# Designing a minibinder for a Bacillus MarR family regulator

The binder covers a broad, mostly hydrophobic surface of a MarR family winged helix-turn-helix transcriptional regulator from Bacillus. This surface spans the target's N-terminal helices, a loop between them and its C-terminal helices, with charged residues along the edges.

Target sequence: MEHLVDLLLKNGIKPFSYFPKAVELEKKISHTDLSALVFLLMKEQLTMSELASDLGAPLSTITSMAKRLEKKGWIQRTSSPKDQRVIIVYLTEEGKILARQANEIMNQALRRVETALTEQELEQFVYLVLKVVKSLQQPEDEYNTSIKKKPTIRKISIDE

The starting binder has 81 residues in two helices: SPEAEYMIIVFMLFLRLLDLLDKLEEQLEELKRRRENGEITEEEDEEASIAILETLLEMAVVIAQIFQERIRERRRKREEQ

Backbone model:
Amino acid sequence: MEHLVDLLLKNGIKPFSYFPKAVELEKKISHTDLSALVFLLMKEQLTMSELASDLGAPLSTITSMAKRLEKKGWIQRTSSPKDQRVIIVYLTEEGKILARQANEIMNQALRRVETALTEQELEQFVYLVLKVVKSLQQPEDEYNTSIKKKPTIRKISIDE
Amino acid sequence: SPEAEYMIIVFMLFLRLLDLLDKLEEQLEELKRRRENGEITEEEDEEASIAILETLLEMAVVIAQIFQERIRERRRKREEQ
Repeated sequence: MEHLVDLLLKNGIKPFSYFPKAVELEKKISHTDLSALVFLLMKEQLTMSELASDLGAPLSTITSMAKRLEKKGWIQRTSSPKDQRVIIVYLTEEGKILARQANEIMNQALRRVETALTEQELEQFVYLVLKVVKSLQQPEDEYNTSIKKKPTIRKISIDE
Repeated sequence: SPEAEYMIIVFMLFLRLLDLLDKLEEQLEELKRRRENGEITEEEDEEASIAILETLLEMAVVIAQIFQERIRERRRKREEQ
């Protein structure tokens, strides 16, 4: 444990220093605002209420976000033809470019991990993380019994 | 659409991972500064080290979730064929 922290302090962690476009993107837009653009890229348009629901945020928060993004020229808001009290939100062309750039940066980062690890190593990573998390979530009552796990967990093959 | 849901979920997890990486970097820089300046007790050092390990565990969970979703998506596409 302490060895790992000492190693991190010595070597540092700056994973996006090798992605200049990602560094420039983070200067332009917060992660929360960027998530809204990606939602709109994938769903093409949303009402203000749908965007709030999808982002898990109050409508007042989403209204403030929408004003900011519209001022920057990345989204546009308009009244629904069906009900003028319903506000529709969609990306501008500049907003689409930004959202696509962010998605491309993500895919480049994920491909680096997939190049560094085999599919079996990724599966073992997921399995080990779940094992650690389950161990921490064990109720105290089960901890007091001699409930030792049977080491008979079968590995589930997903794609092979 | 299943494909759109997949892309949204993975992108949201990726942004959470980026937030955790920023947090980790801040934690490491602060601990390094305090150790170099002698501004930390052993108890404070241990507490800071545990917080860093907790952040690493959170990051590991998010990474595992991202790749679990990618595995599910590849399976779904094969079953559609």

All structures and binding effects here come from computer prediction, and none has been measured. Each step makes substitutions in the binder and is compared with the baseline, the best design up to that point.

## The target's hydrophobic helices

What does Phe67Glu do to the starting design? It is expected to reduce affinity. The phenyl ring lies against target Leu110, Val113, Glu114 and Leu122. Glutamate keeps Leu122 and reaches Val126, but gives up the other hydrophobic contacts and brings its negative charge near Glu114. Both effects probably cost binding.

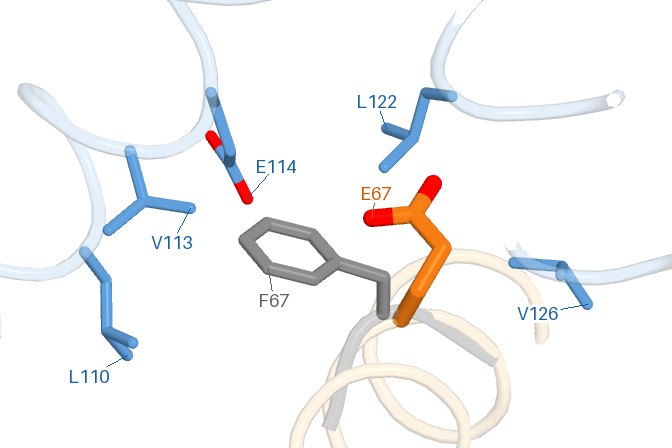
Phe67Glu near target Leu110, Val113, Glu114, Leu122 and Val126, with the old side chain gray, the new one orange and target residues blue. Here and below, any dashes link polar atoms that lie close in one sampled model; the text follows the consensus of the predictions, so the two can differ.

How do Phe11Leu, Leu15Thr, Ile63Asp and Ala64Arg fare together? Predicted binding is far weaker, and the binder cannot be placed reliably. In the baseline, Phe11 sits among target Leu34, Val38, Ala102, Asn103 and Met106, while Leu15 meets target His31 and Ser35. Binder Ile63 and Ala64 cover target Phe125, Val126 and Val129. Smaller or charged replacements plausibly spoil this packing, though none can be singled out.

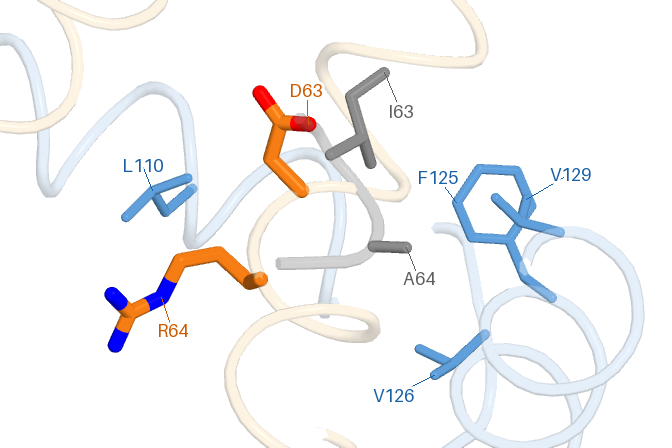
Ala64Arg and Ile63Asp, overlaid on the baseline pose, with target Leu110, Phe125, Val126 and Val129.

What about Phe14Val, Leu28Tyr and Arg74Asn? This variant is predicted to bind much more weakly, again with no dependable placement. The original residues touch target Met106 and Ala109 (Phe14), fit against target Leu8, Leu9 and Ile13 (Leu28), and form a salt bridge with target Glu114 (Arg74). Any of these disturbances could matter.

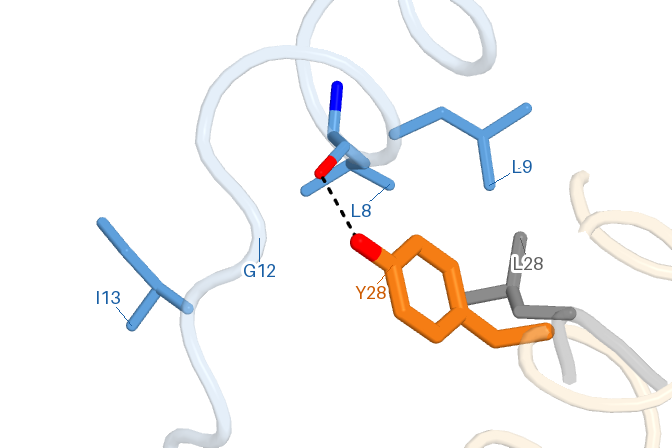
Leu28Tyr beside target Leu8, Leu9, Gly12 and Ile13.

What happens with Ala64Phe alone? Predicted affinity is much lower. Alanine tucks against target Val126 and Val129, whereas phenylalanine meets Val126 and Leu130. Nearby, binder Phe67 loses target Leu110. The ring may be too bulky to let the helices sit close, however hydrophobic it is.

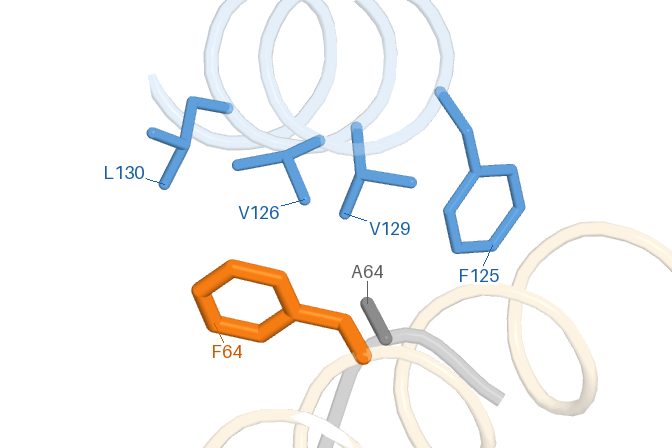
Ala64Phe among target Phe125, Val126, Val129 and Leu130.

Does Leu28Met make a difference? Predicted binding is about the same. Methionine, flexible and similar in size, keeps target Leu8 and Leu9 and trades Ile13 for Gly12. The starting design remains the baseline.

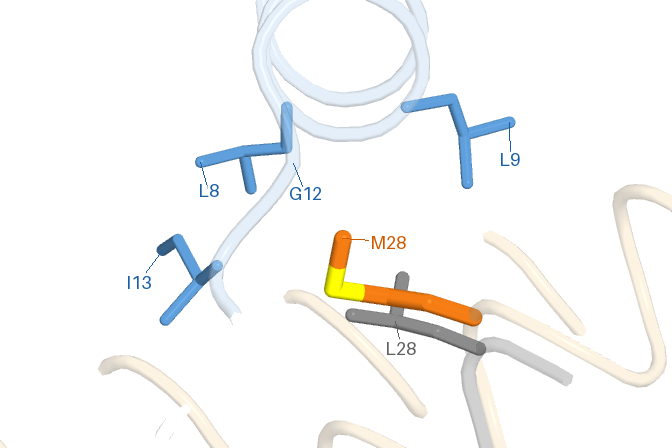
Leu28Met with target Leu8, Leu9, Gly12 and Ile13.

## Around the target's Phe16 loop

What follows from Asp22Glu, Glu25Gln and Arg74Lys? Predicted affinity hardly moves, so they are left behind. Binder Gln25 settles against target Lys14, Pro15 and Phe16 and hydrogen-bonds to the Phe16 backbone, where glutamate only grazed the loop. The other substitutions preserve charge: Glu22 still faces the like-charged target Glu26, and Lys74 still pairs with target Glu114.

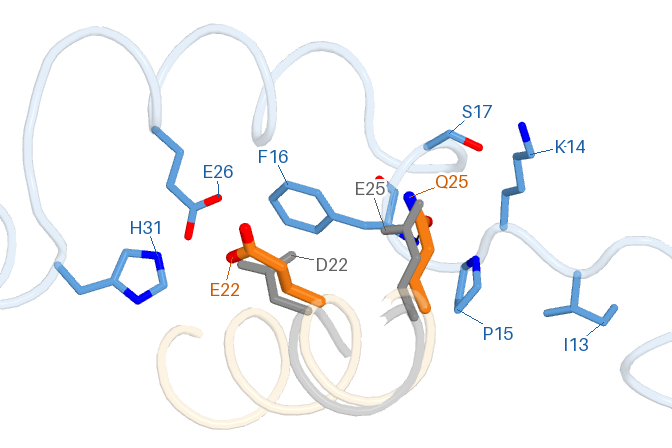
Glu25Gln and Asp22Glu near target Lys14, Pro15, Phe16 and Glu26.

How does Phe14Trp affect the complex? It is predicted to stabilize it, and joins the baseline. Tryptophan retains target Met106 and Ala109 and also reaches Phe16 and Leu110. Its larger ring system probably helps by spanning the hydrophobic space between loop and helix.

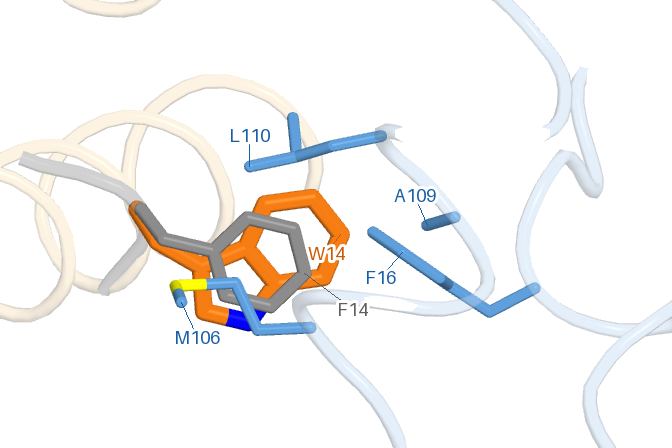
Phe14Trp with target Phe16, Met106, Ala109 and Leu110.

What does reversing a charge with Asp22Lys do? Predicted affinity is essentially unchanged, and Asp22 stays. Lysine turns a like-charge pairing with target Glu26 into a salt bridge and rests against target Phe16. Binder Phe67 loses target Leu110, but the contacts do not clearly explain the lack of gain.

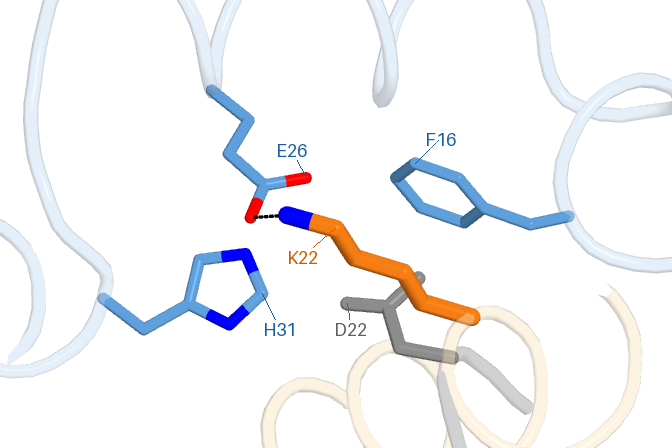
Asp22Lys near target Phe16, Glu26 and His31.

And Glu29Asp? Predicted binding stays level, and the baseline is kept. Neither acid touches the target consistently, so shortening the side chain probably matters little.

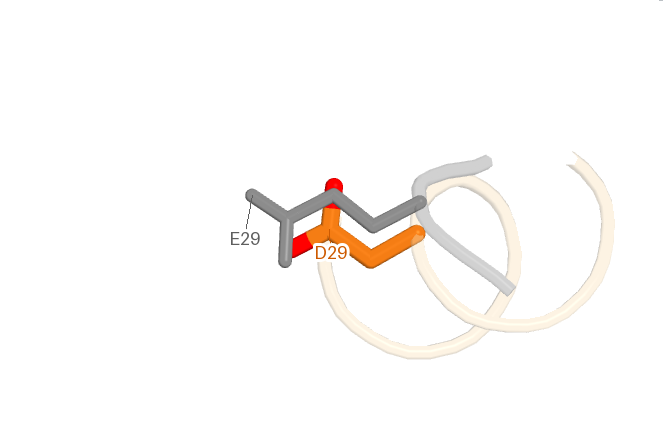
Glu29Asp, with no target residue close enough to draw.

## The binder's aromatic contacts and their surroundings

How do Leu18Val, Leu28Thr, Phe67Trp and Arg78Ile fare? Together they are predicted to destabilize the complex. Binder Val18 still meets target Phe16 and His31, and Trp67 keeps phenylalanine's partners. The smaller, more polar Thr28 loses target Leu8, and Ile78 gives up a faint contact with target Glu119. Binder Arg75 also loses its salt bridge to target Glu123. Thinner packing may contribute, but no single cause is isolated.

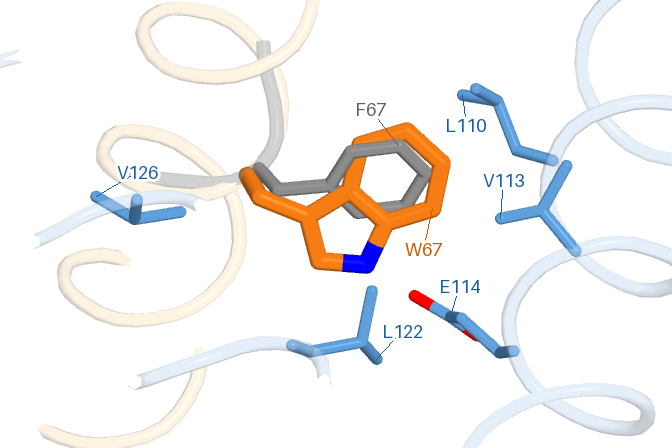
Phe67Trp with target Leu110, Val113, Glu114, Leu122 and Val126.

What results from Trp14Phe, Glu25Asp, Ile63Ser and Arg74Lys? The variant is predicted to bind about as tightly as the baseline, which keeps Trp14. Binder Asp25 only skims the loop, Ser63 still touches target Phe125, and Lys74 maintains the salt bridge. Restoring phenylalanine loses target Phe16 and Leu110, so tryptophan's advantage may be modest or offset here.

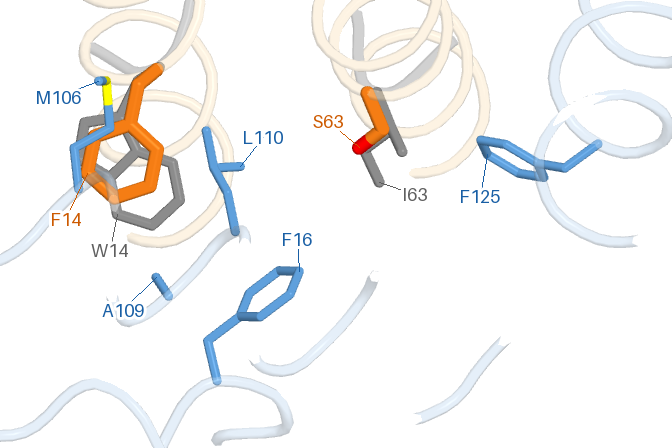
Trp14Phe and Ile63Ser with target Phe16, Met106, Ala109, Leu110 and Phe125.

What does Glu25Asp do by itself? It has no appreciable effect on predicted affinity and is not adopted. A glancing contact with target Lys14 becomes an equally light one with Ile13.

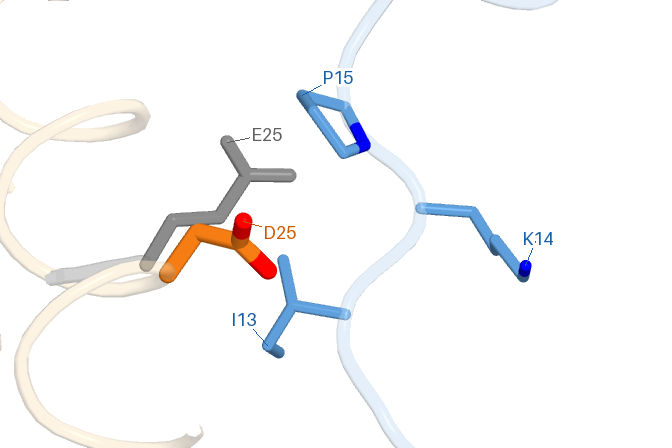
Glu25Asp beside target Ile13, Lys14 and Pro15.

What about Phe11His, Leu21Ala, Asp22Gly and Phe67Tyr? Predicted binding is weaker. Binder His11 hydrogen-bonds to target Asn103 but loses Leu34. Binder Tyr67 keeps the ring's contacts and adds a hydrogen bond to the target Leu110 backbone. The shorter Ala21 loses target Pro15, while Gly22 removes the charge near target Glu26. The new hydrogen bonds may not repay lost hydrophobic packing, and glycine can also loosen a helix.

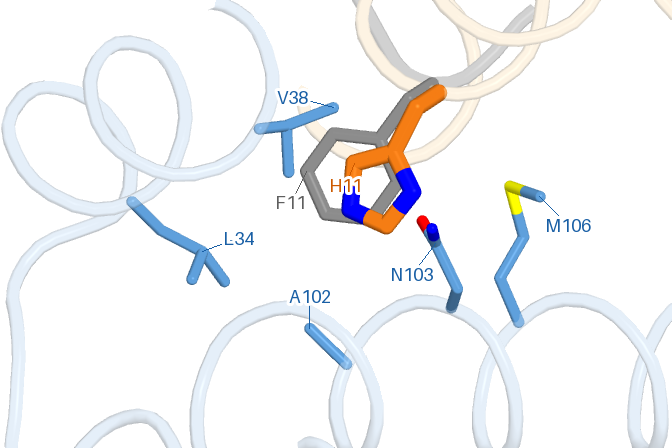
Phe11His among target Leu34, Val38, Ala102, Asn103 and Met106.

## The target's C-terminal helix and loop edge

How do Ala4Val, Glu25Asp, Leu57Phe and Gln68Arg act together? They are expected to enhance affinity, and all enter the baseline. Binder Val4 firms up a faint contact with target Met42. Binder Phe57 lies across target Val132, Val133 and Leu136, a patch leucine only brushed. Binder Arg68 keeps target Val126 and extends to Leu130, while Asp25 makes no lasting contact. Fuller hydrophobic coverage is the likely reason, although the individual shares are unknown.

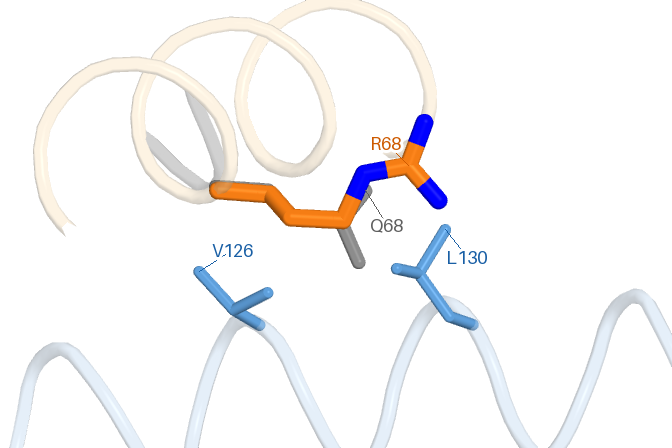
Gln68Arg with target Val126 and Leu130.

What do Leu21Ala, Asp22Lys and Glu54Thr do to that design? It is predicted to bind more tightly, and all are carried forward. Binder Ala21 retains target Pro15 and Phe16, and Lys22 replaces a like-charge pairing with a salt bridge to target Glu26. Position 54 stays clear of the target. Binder Trp14 and Leu18 now reach target Phe19, suggesting a closer fit to the loop. Since Asp22Lys alone was neutral earlier, the gain belongs to the combination.

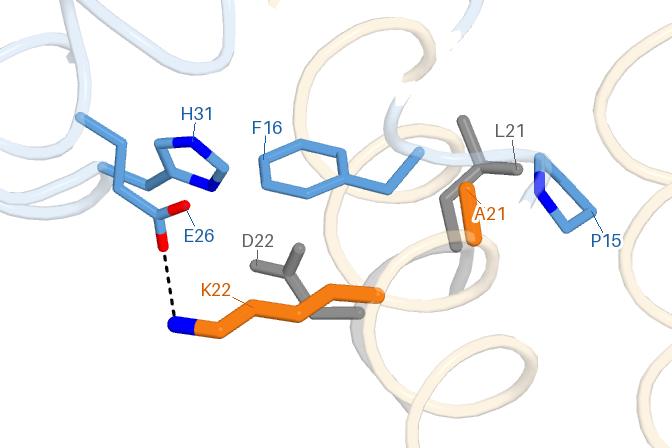
Asp22Lys and Leu21Ala near target Pro15, Phe16, Glu26 and His31.

What is the effect of Phe11Ala, Lys22Leu and Leu28Tyr? Predicted affinity is far lower. Binder Ala11 only grazes target Val38, leaving the ring's pocket nearly empty. Binder Leu22 cannot form the salt bridge, and Tyr28 trades target Leu8 for Lys14. Binder Leu18 also loses target Phe16 and Phe19. The vacated pocket is a plausible cause, but each substitution could contribute.

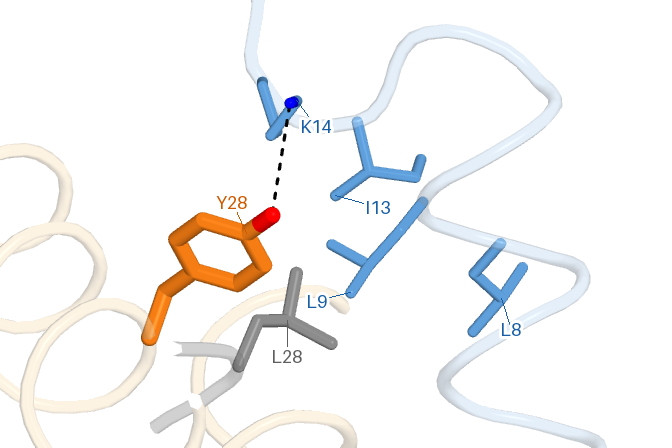
Leu28Tyr with target Leu8, Leu9, Ile13 and Lys14.

How about Asp19Leu, Arg68His and Arg78Leu? These are expected to reduce affinity. Binder Leu19 touches target His31 but cannot hydrogen-bond to it as aspartate does. The shorter His68 loses target Leu130, and Leu78 drops a slight contact with target Glu119. These losses may add up.

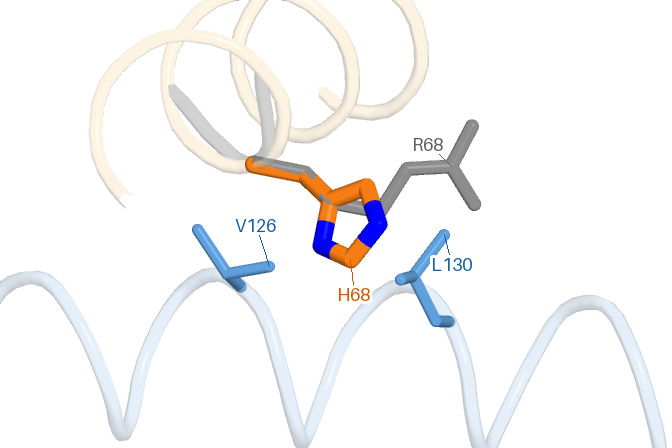
Arg68His beside target Val126 and Leu130.

What comes of Ala21Arg, Phe57Ala and Ala64Gly? The variant is predicted to bind more weakly. Binder Arg21 forms a salt bridge with target Glu26, but loses Pro15, and binder Lys22 loses its own bridge. Binder Ala57 leaves target Val132, Val133 and Leu136 uncovered, and Gly64 only skims the helix where alanine met target Val129 and Leu130. Lost packing probably outweighs a salt bridge that has merely changed partners.

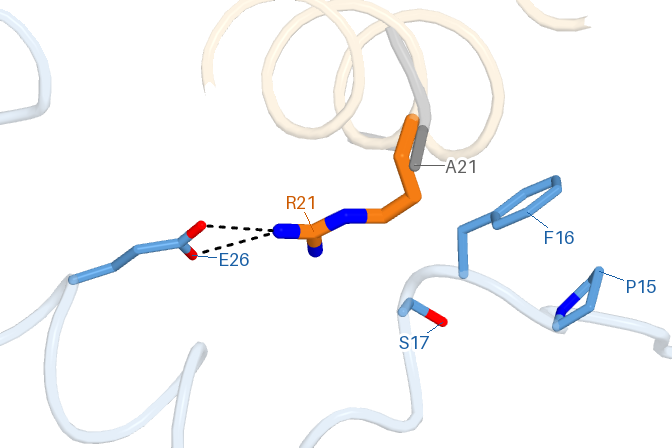
Ala21Arg near target Pro15, Phe16, Ser17 and Glu26.

## The whole interface

The best design carries Ala4Val, Phe14Trp, Leu21Ala, Asp22Lys, Glu25Asp, Glu54Thr, Leu57Phe and Gln68Arg. It is predicted to bind far more tightly than the starting design, with a confidently modelled interface.

Final sequence: SPEVEYMIIVFMLWLRLLDLAKKLDEQLEELKRRRENGEITEEEDEEASIAILTTLFEMAVVIAQIFRERIRERRRKREEQ

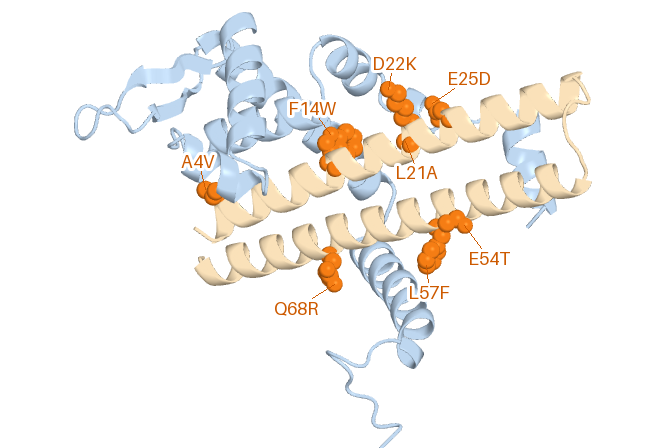
The final complex, with the target pale blue, the binder pale orange and side chains that differ from the start shown as orange spheres.

The predictions favor large aromatic side chains on this target's hydrophobic patches. Binder Phe11 fills the pocket around target Val38 and Met106, Trp14 links target Phe19 with Met106 and Ala109, Phe57 covers target Val132 to Leu136, and Phe67 sits by target Leu110 and Leu122. Binder position 28 suits leucine or methionine against target Leu8 and Leu9, while position 64 suits a small alanine.

At the edges, the favored design pairs binder Lys22 with target Glu26, binder Arg70 and Arg74 with target Glu114, and binder Asp19 with target His31. A long Arg68 on the binder reaches target Leu130. Extra polar contacts do not reliably raise predicted affinity.

The clearest things to avoid in the binder are bulk at position 64 and an acid at 67. With less certainty, because they were tried only in combinations, the predictions also disfavor tyrosine at 28, glycine at 64, and shrinking the rings at 11 and 57.